The starting design is a 117-residue nanobody that sits against a helix of the cyanobacterial UPF0102 protein Cha6605_3399 and reaches the neighbouring strands and the C-terminal tail.

Target sequence: MNTGKQGEEVVAQWLTHRGGKILHHRWRWKRGEIDLIAIEADTLLFIEVKTRNRANWDADGLLAITPQKQATIVRSAELFLLKYPHLSEYPCRFDVAIVRHQPIDRSIVGIPLQIVTDLTTDERWLLLDYITSAFDGV

Starting binder sequence: QLQLVESGGGLVQAGGSLRLSCTASGSAQAMGWFRQGPGKEREFVASIFLLVGGTYYVDSVKGRFTISRDNAKNTLYLQMNSLKSEDTAVYYCAAKASFSSPKFDHWGKGTRVTVSS

The two are predicted to dock like this:
């Protein structure tokens, strides 16, 4: 199973539950890439989904998105607006979602925002945190 | 505060050409041109995204108008060719300062273009 796709799915379900509308999953065009694109409360969201495994939980919880990756995401957002010019009238925001992938028998520490369980693989995906306006595109 | 100053407007015969300029005092995410003809609402003309250089034009000016930017001078241009009387308007330079702003939230005072027959 594609780990990145399931991580994006738990974020998409959480956004939909709170009234958001998913526009694209894994959008690609002209070397632009964005994990998830949505609209919520008349704001266009460009969402980076970062999946953490057990090894990263204690050692590297502070690193979210490198400056180089931020610049790539911002460039991708401009490409998106070029392709869909009617969406350029929305204010835009760059968000980061923190997702954990773990086996179903592993206990859950804390209260995740959303859970997706795949019983065919005995795995689950936990949305641990959602950081609005994680970086600026200027 | 981002400031936008247009220049280059004037009187021109139909079929002629004009180049408008807009000097910006700072950085922006996107810049563009809008126009307001007599008795009409302001309408979009053209825009350019400052990171990727992508451009967009309203259909009525495609093939006749070209938007461009000189990064060294922080100046936006609109080259207007094959002008028609319906292009008569006050032309406004506009900018979107950041992604979190409304589409275009900074405006120049405008420069008048009159196309005579």
């Amino acid at each position: 199973m594609n780990t990145g796709k399931q991580g994006e799915e738990v974020v998409a379900q959480w956004l939909t539950h709170r009234g958001g509308k998913i526009l694209h999953h894994r959008w690609r065009w002209k070397r632009g890439e964005i994990d998830l694109i949505a609209i919520e409360a008349d704001t266009l969201l460009f969402i980076e989904v970062k999946t953490r495994n057990r090894a990263n939980w204690d050692a590297d919880g502070l690193l979210a998105i490198t400056p180089q990756k931020q610049a790539t995401i911002v460039r991708s957002a401009e490409l998106f607006l070029l392709k869909y010019p009617h969406l350029s009238e929305y204010p835009c925001r760059f968000d980061v979602a923190i997702v954990r992938h773990q086996p179903i028998d592993r206990s859950i520490v804390g209260i995740p925002l959303q859970i997706v369980t795949d019983l065919t693989t005995d795995e689950r995906w936990l949305l641990l945190d959602y950081i609005t306006s994680a970086f600026d595109g200027v | 505060q981002l400031q936008l100053v247009e220049s280059g407007g004037g009187l021109v015969q139909a079929g002629g050409s004009l180049r408008l300029s807009c000097t910006a005092s700072g950085s922006a995410q996107a810049m563009g041109w809008f126009r307001q003809g007599p008795g009409k609402e302001r309408e979009f003309v053209a825009s350019i995204f400052l990171l990727v250089g992508g451009t967009y034009y309203v259909d009525s000016v495609k093939g006749r108008f070209t938007i461009s930017r000189d990064n060294a001078k922080n100046t936006l241009y609109l080259q207007m060719n094959s002008l028609k009387s319906e292009d008569t308007a006050v032309y406004y330079c506009a900018a979107k300062a950041s992604f979190s702003s409304p589409k275009f939230d900074h405006w120049g005072k405008g420069t008048r273009v009159t196309v005579s027959s």

Residues are numbered sequentially along each chain, not by an antibody scheme. Binder residues Phe49, Leu51 and Val52 cover the target helix around Glu78, while binder Tyr56 rests on target Pro85. Binder Phe99 lies between that helix and the target's strand residues Cys92 and Phe94. All structures and binding outcomes here are computed, and none is measured.

The first design carries Leu51Val, at a binder leucine that packs against target Glu78 and hydrogen-bonds to it through the backbone. With this mutation, predicted affinity rises. Val51 keeps both interactions and adds packing against target Arg75, suggesting that a β-branched side chain fits the helix surface better. This design becomes the template, the best design so far, on which further mutations are made.

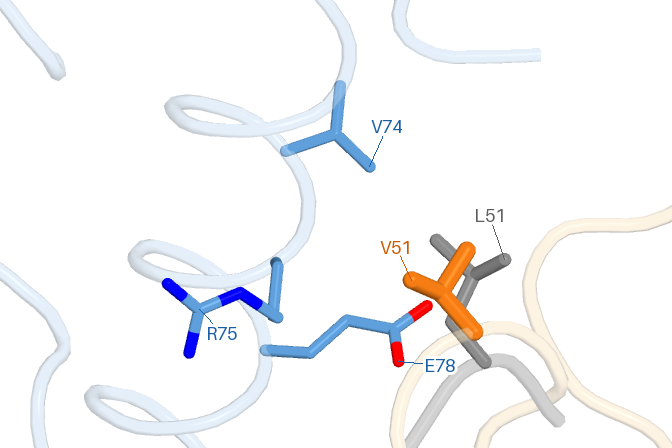
Leu51Val beside target Val74, Arg75 and Glu78, with the old side chain in gray, the new one in orange and target residues in blue. These views use one predicted model apiece and draw its polar contacts as dashes; a bond that most other predictions lack is treated as absent in the text.

Consider Leu50Phe, at a binder residue that only grazes target Glu78. Relative to the template, predicted affinity is lowered. The ring makes no better contact, although binder Lys96 gains a hydrogen bond to the backbone of target Ser88. These contacts do not explain the loss, and Leu50 stays.

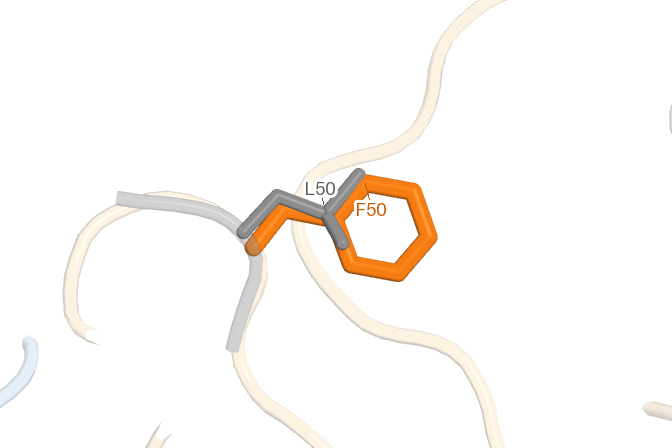
Leu50Phe, with no target residue close enough to be drawn.

Gln29Tyr replaces a binder glutamine in marginal contact with target Glu78 and Val138. The variant is expected to bind far less tightly than the template. It cannot be placed reliably on the target, perhaps because a rigid ring does not fit where the flexible glutamine does. Gln29 is retained.

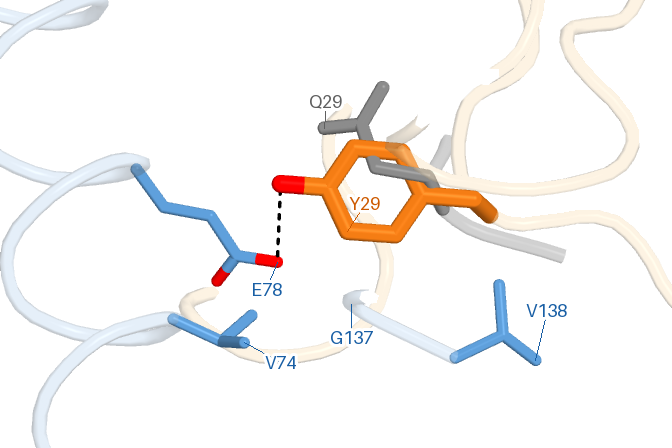
Gln29Tyr with target Val74, Glu78, Gly137 and Val138.

Ser100Gly removes a binder side chain at the fringe of target Pro91 and Cys92. Computed against the template, the outcome is negative for binding. Glycine keeps the same faint contacts, so the cost may come from added flexibility next to binder Phe99. The template keeps its serine.

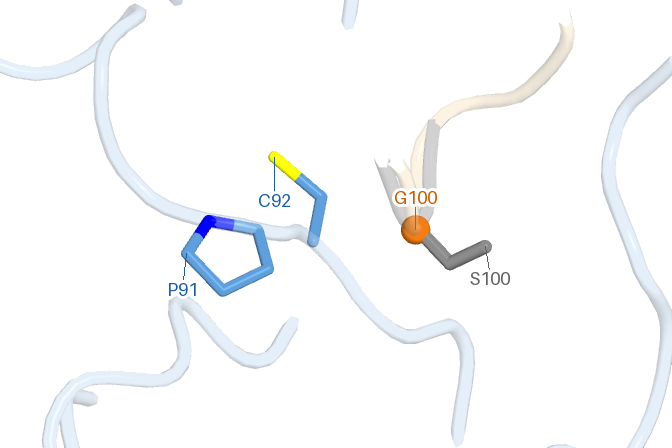
Ser100Gly with target Pro91 and Cys92.

Val51Ile lengthens the binder side chain lying against target Arg75 and Glu78. Swapped into the template, it leaves modelled binding about the same. Isoleucine reproduces the packing and the backbone hydrogen bond, consistent with β-branching mattering more than the extra carbon. Val51 remains.

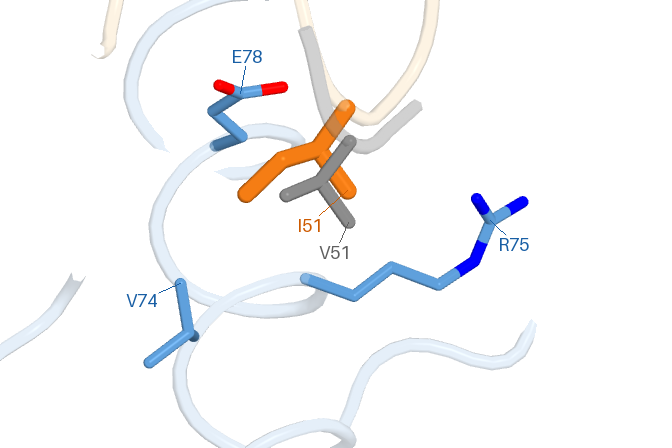
Val51Ile near target Val74, Arg75 and Glu78.

Phe49Asp replaces the binder ring that covers target Glu78, Leu81 and Leu82. When aspartate is put here, predicted affinity falls sharply, and no dependable pose emerges. The mutation probably both uncovers the leucines and sets a negative charge beside the glutamate. It is not kept.

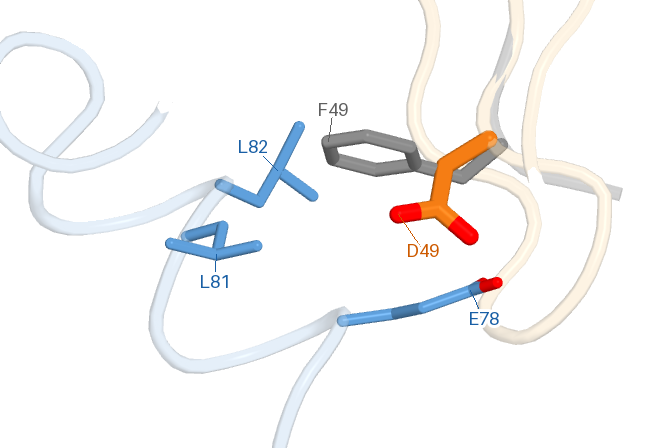
Phe49Asp laid onto the template's pose, with target Glu78, Leu81 and Leu82.

Consider next Phe99Tyr. This binder phenylalanine nestles among target Val74, Ala77, Glu78, Leu81, Cys92, Phe94 and Gly137, and its backbone hydrogen-bonds to that of Cys92. Predicted affinity is greatly lowered, and the binder's position becomes uncertain. The added hydroxyl may find no partner in this largely nonpolar pocket, and the mutation is dropped.

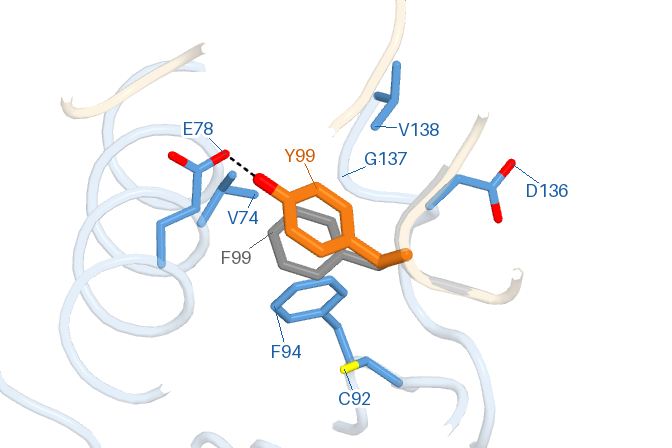
Phe99Tyr among target Val74, Glu78, Cys92, Phe94 and Gly137.

Gly54Ala adds a methyl group where the binder just brushes target Leu82. This variant is predicted to bind much more weakly than the template. With no trustworthy pose, the cause is unclear, though the loop may need a backbone shape that glycine adopts more easily. The template is unchanged.

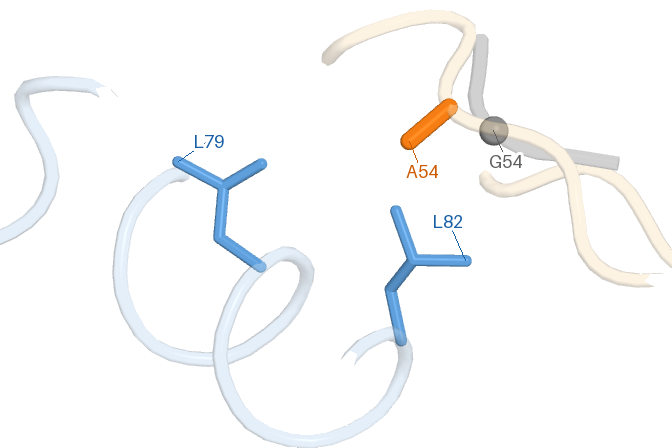
Gly54Ala with target Leu79 and Leu82.

Ser98Leu enlarges a binder residue that, in the template, lightly touches target Asp136 and Val138. The computed outcome is unfavorable for binding, and the complex is poorly defined. A bulky nonpolar group may be a poor match for the target's acidic tail. Ser98 stays.

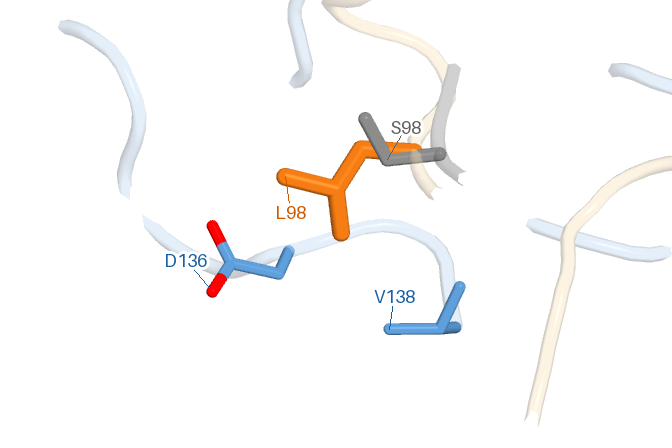
Ser98Leu beside target Asp136 and Val138.

Phe99Trp enlarges the binder ring in the pocket between the target's helix and strands. In the template, this change strongly boosts predicted binding. Trp99 keeps the phenylalanine's contacts, reaches target Phe46 and hydrogen-bonds to the backbone of target Gly137. Binder Lys96 also gains a hydrogen bond to the backbone of target Ser88. The indole probably fills the pocket more completely while finding a partner for its NH group. This design, with Val51 and Trp99, becomes the template.

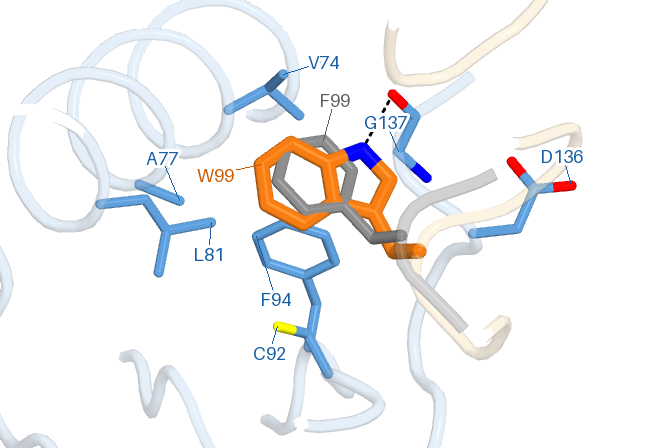
Phe99Trp among target Val74, Ala77, Leu81, Cys92, Phe94 and Gly137.

Lys96Tyr replaces the binder lysine that now bonds to the backbone of target Ser88. With tyrosine in place, predicted affinity falls steeply, and the binder has no reliable placement. A stiff ring presumably cannot stand in for the lysine's flexible chain and charged tip. Lys96 is retained.

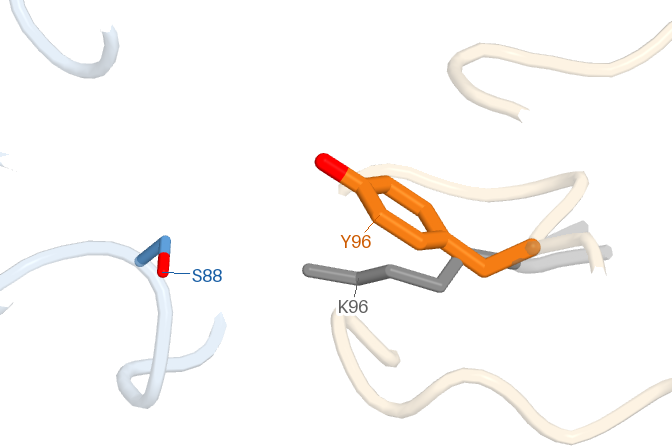
Lys96Tyr with target Ser88.

Consider Val52Thr, at a binder valine that contacts target Arg75, Glu78 and Leu79 and bonds to Glu78 through its backbone. Relative to the template, predicted affinity is raised. Threonine preserves these interactions and adds a hydrogen bond to Glu78, likely because it offers the carboxylate a hydroxyl while keeping valine's shape. Thr52 joins the template.

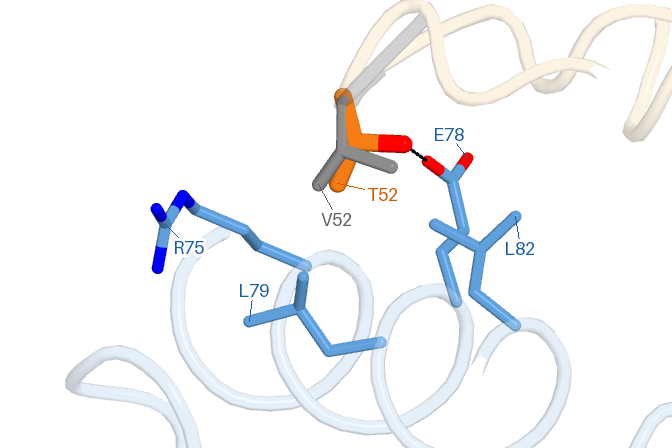
Val52Thr against target Arg75, Glu78, Leu79 and Leu82.

Leu50Asn puts a polar group at the binder position that skims target Glu78. The variant is expected to bind about as well as the template. Asn50 forms a backbone hydrogen bond to Glu78, but any benefit may be offset by the cost of shedding water. Leu50 remains.

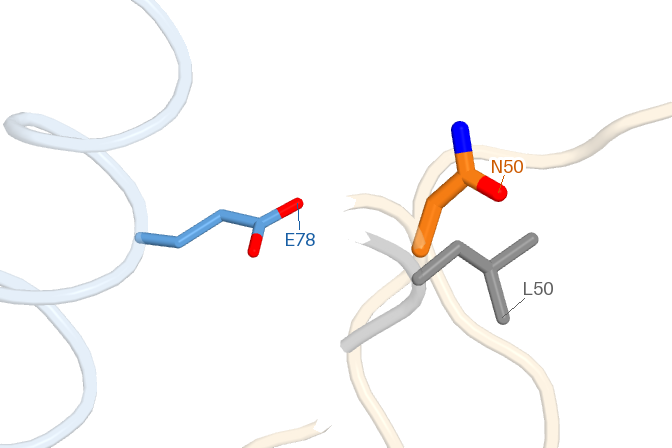
Leu50Asn with target Glu78.

Gly54Ala is now made in the template carrying Thr52 and Trp99, where the binder glycine still only brushes target Leu82. Computed against this template, the outcome is negative for binding. This time a pose is obtained, with Ala54 resting against Leu82. The loss in both backgrounds suggests that glycine's backbone freedom is worth more than the added contact, and Gly54 stays.

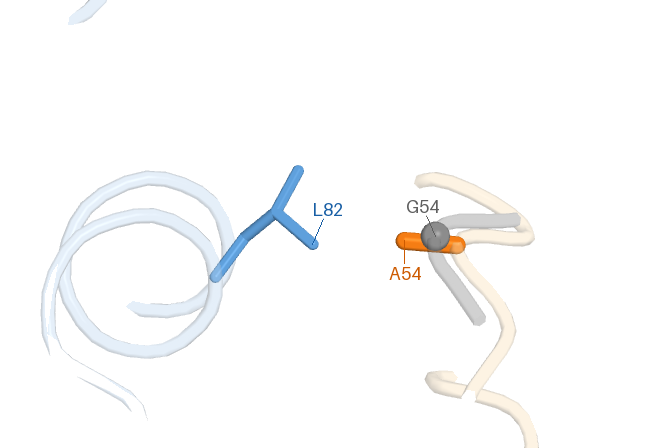
Gly54Ala beside target Leu82.

Trp99Ile replaces the binder indole that spans the target pocket from Phe46 to Gly137. The swap severely impairs modelled binding and leaves no credible pose. Isoleucine is probably too small to fill the pocket, and its side chain cannot donate a hydrogen bond. Trp99 is kept.

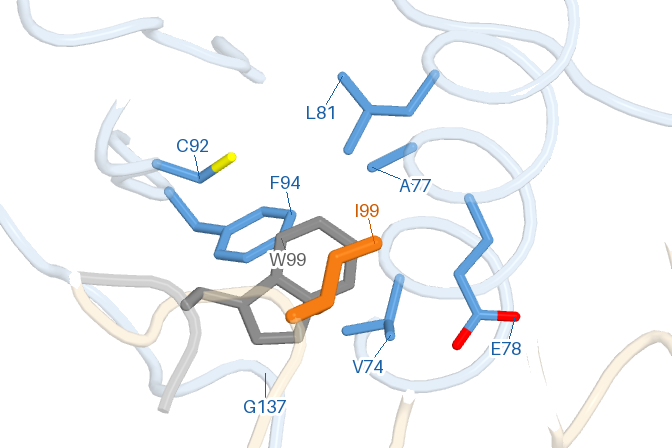
Trp99Ile among target Val74, Ala77, Glu78, Leu81, Cys92, Phe94 and Gly137.

Ser27Lys lengthens a binder residue that scarcely reaches target Val138. When lysine is put here, predicted affinity holds. Lys27 lies against Val138, but a flexible contact at the end of the target chain seems to add little. The mutation is not carried forward.

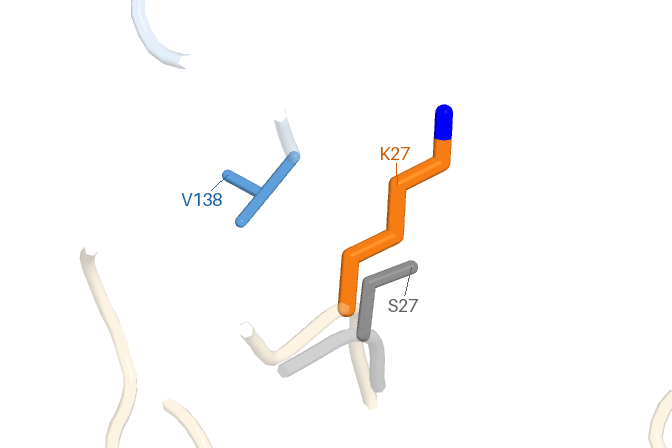
Ser27Lys with target Val138.

The best design overall combines Leu51Val, Val52Thr and Phe99Trp. It is predicted to bind far better than the starting design, and its interface is modelled with confidence. In this complex, binder Tyr56 packs against target Leu82 and Pro85 and hydrogen-bonds to the backbone of target Leu81 and Leu82.

Final binder sequence: QLQLVESGGGLVQAGGSLRLSCTASGSAQAMGWFRQGPGKEREFVASIFLVTGGTYYVDSVKGRFTISRDNAKNTLYLQMNSLKSEDTAVYYCAAKASWSSPKFDHWGKGTRVTVSS

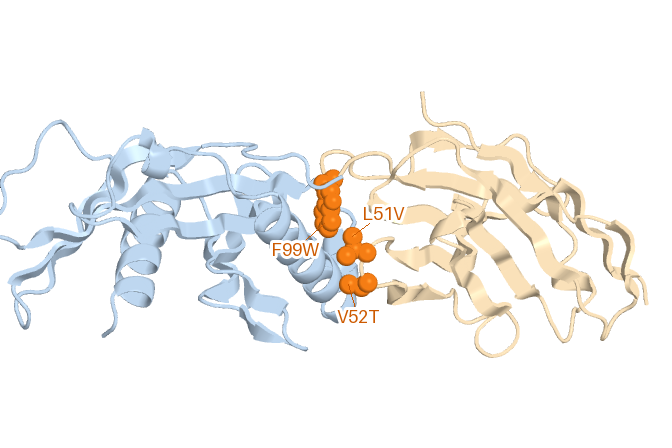
The whole final complex, with the target in pale blue, the binder in pale orange and the side chains that differ from the start as orange spheres.

Against this target, the predictions favor above all a tryptophan at binder position 99, filling the pocket between helix and strands and bonding to target Gly137. Along the target helix, they favor a binder with a hydrophobic ring at 49, a β-branched residue at 51 and a threonine at 52 that can bond to target Glu78. Binder Lys96 and Tyr56 supply hydrogen bonds to the target backbone, although Tyr56 is untested by mutation. The predictions disfavor tyrosine or isoleucine at binder position 99, aspartate at 49, tyrosine at 29 or 96, phenylalanine at 50 and leucine at 98. They also favor keeping binder Gly54 and Ser100, which make little contact but may help shape the loops that carry the interface.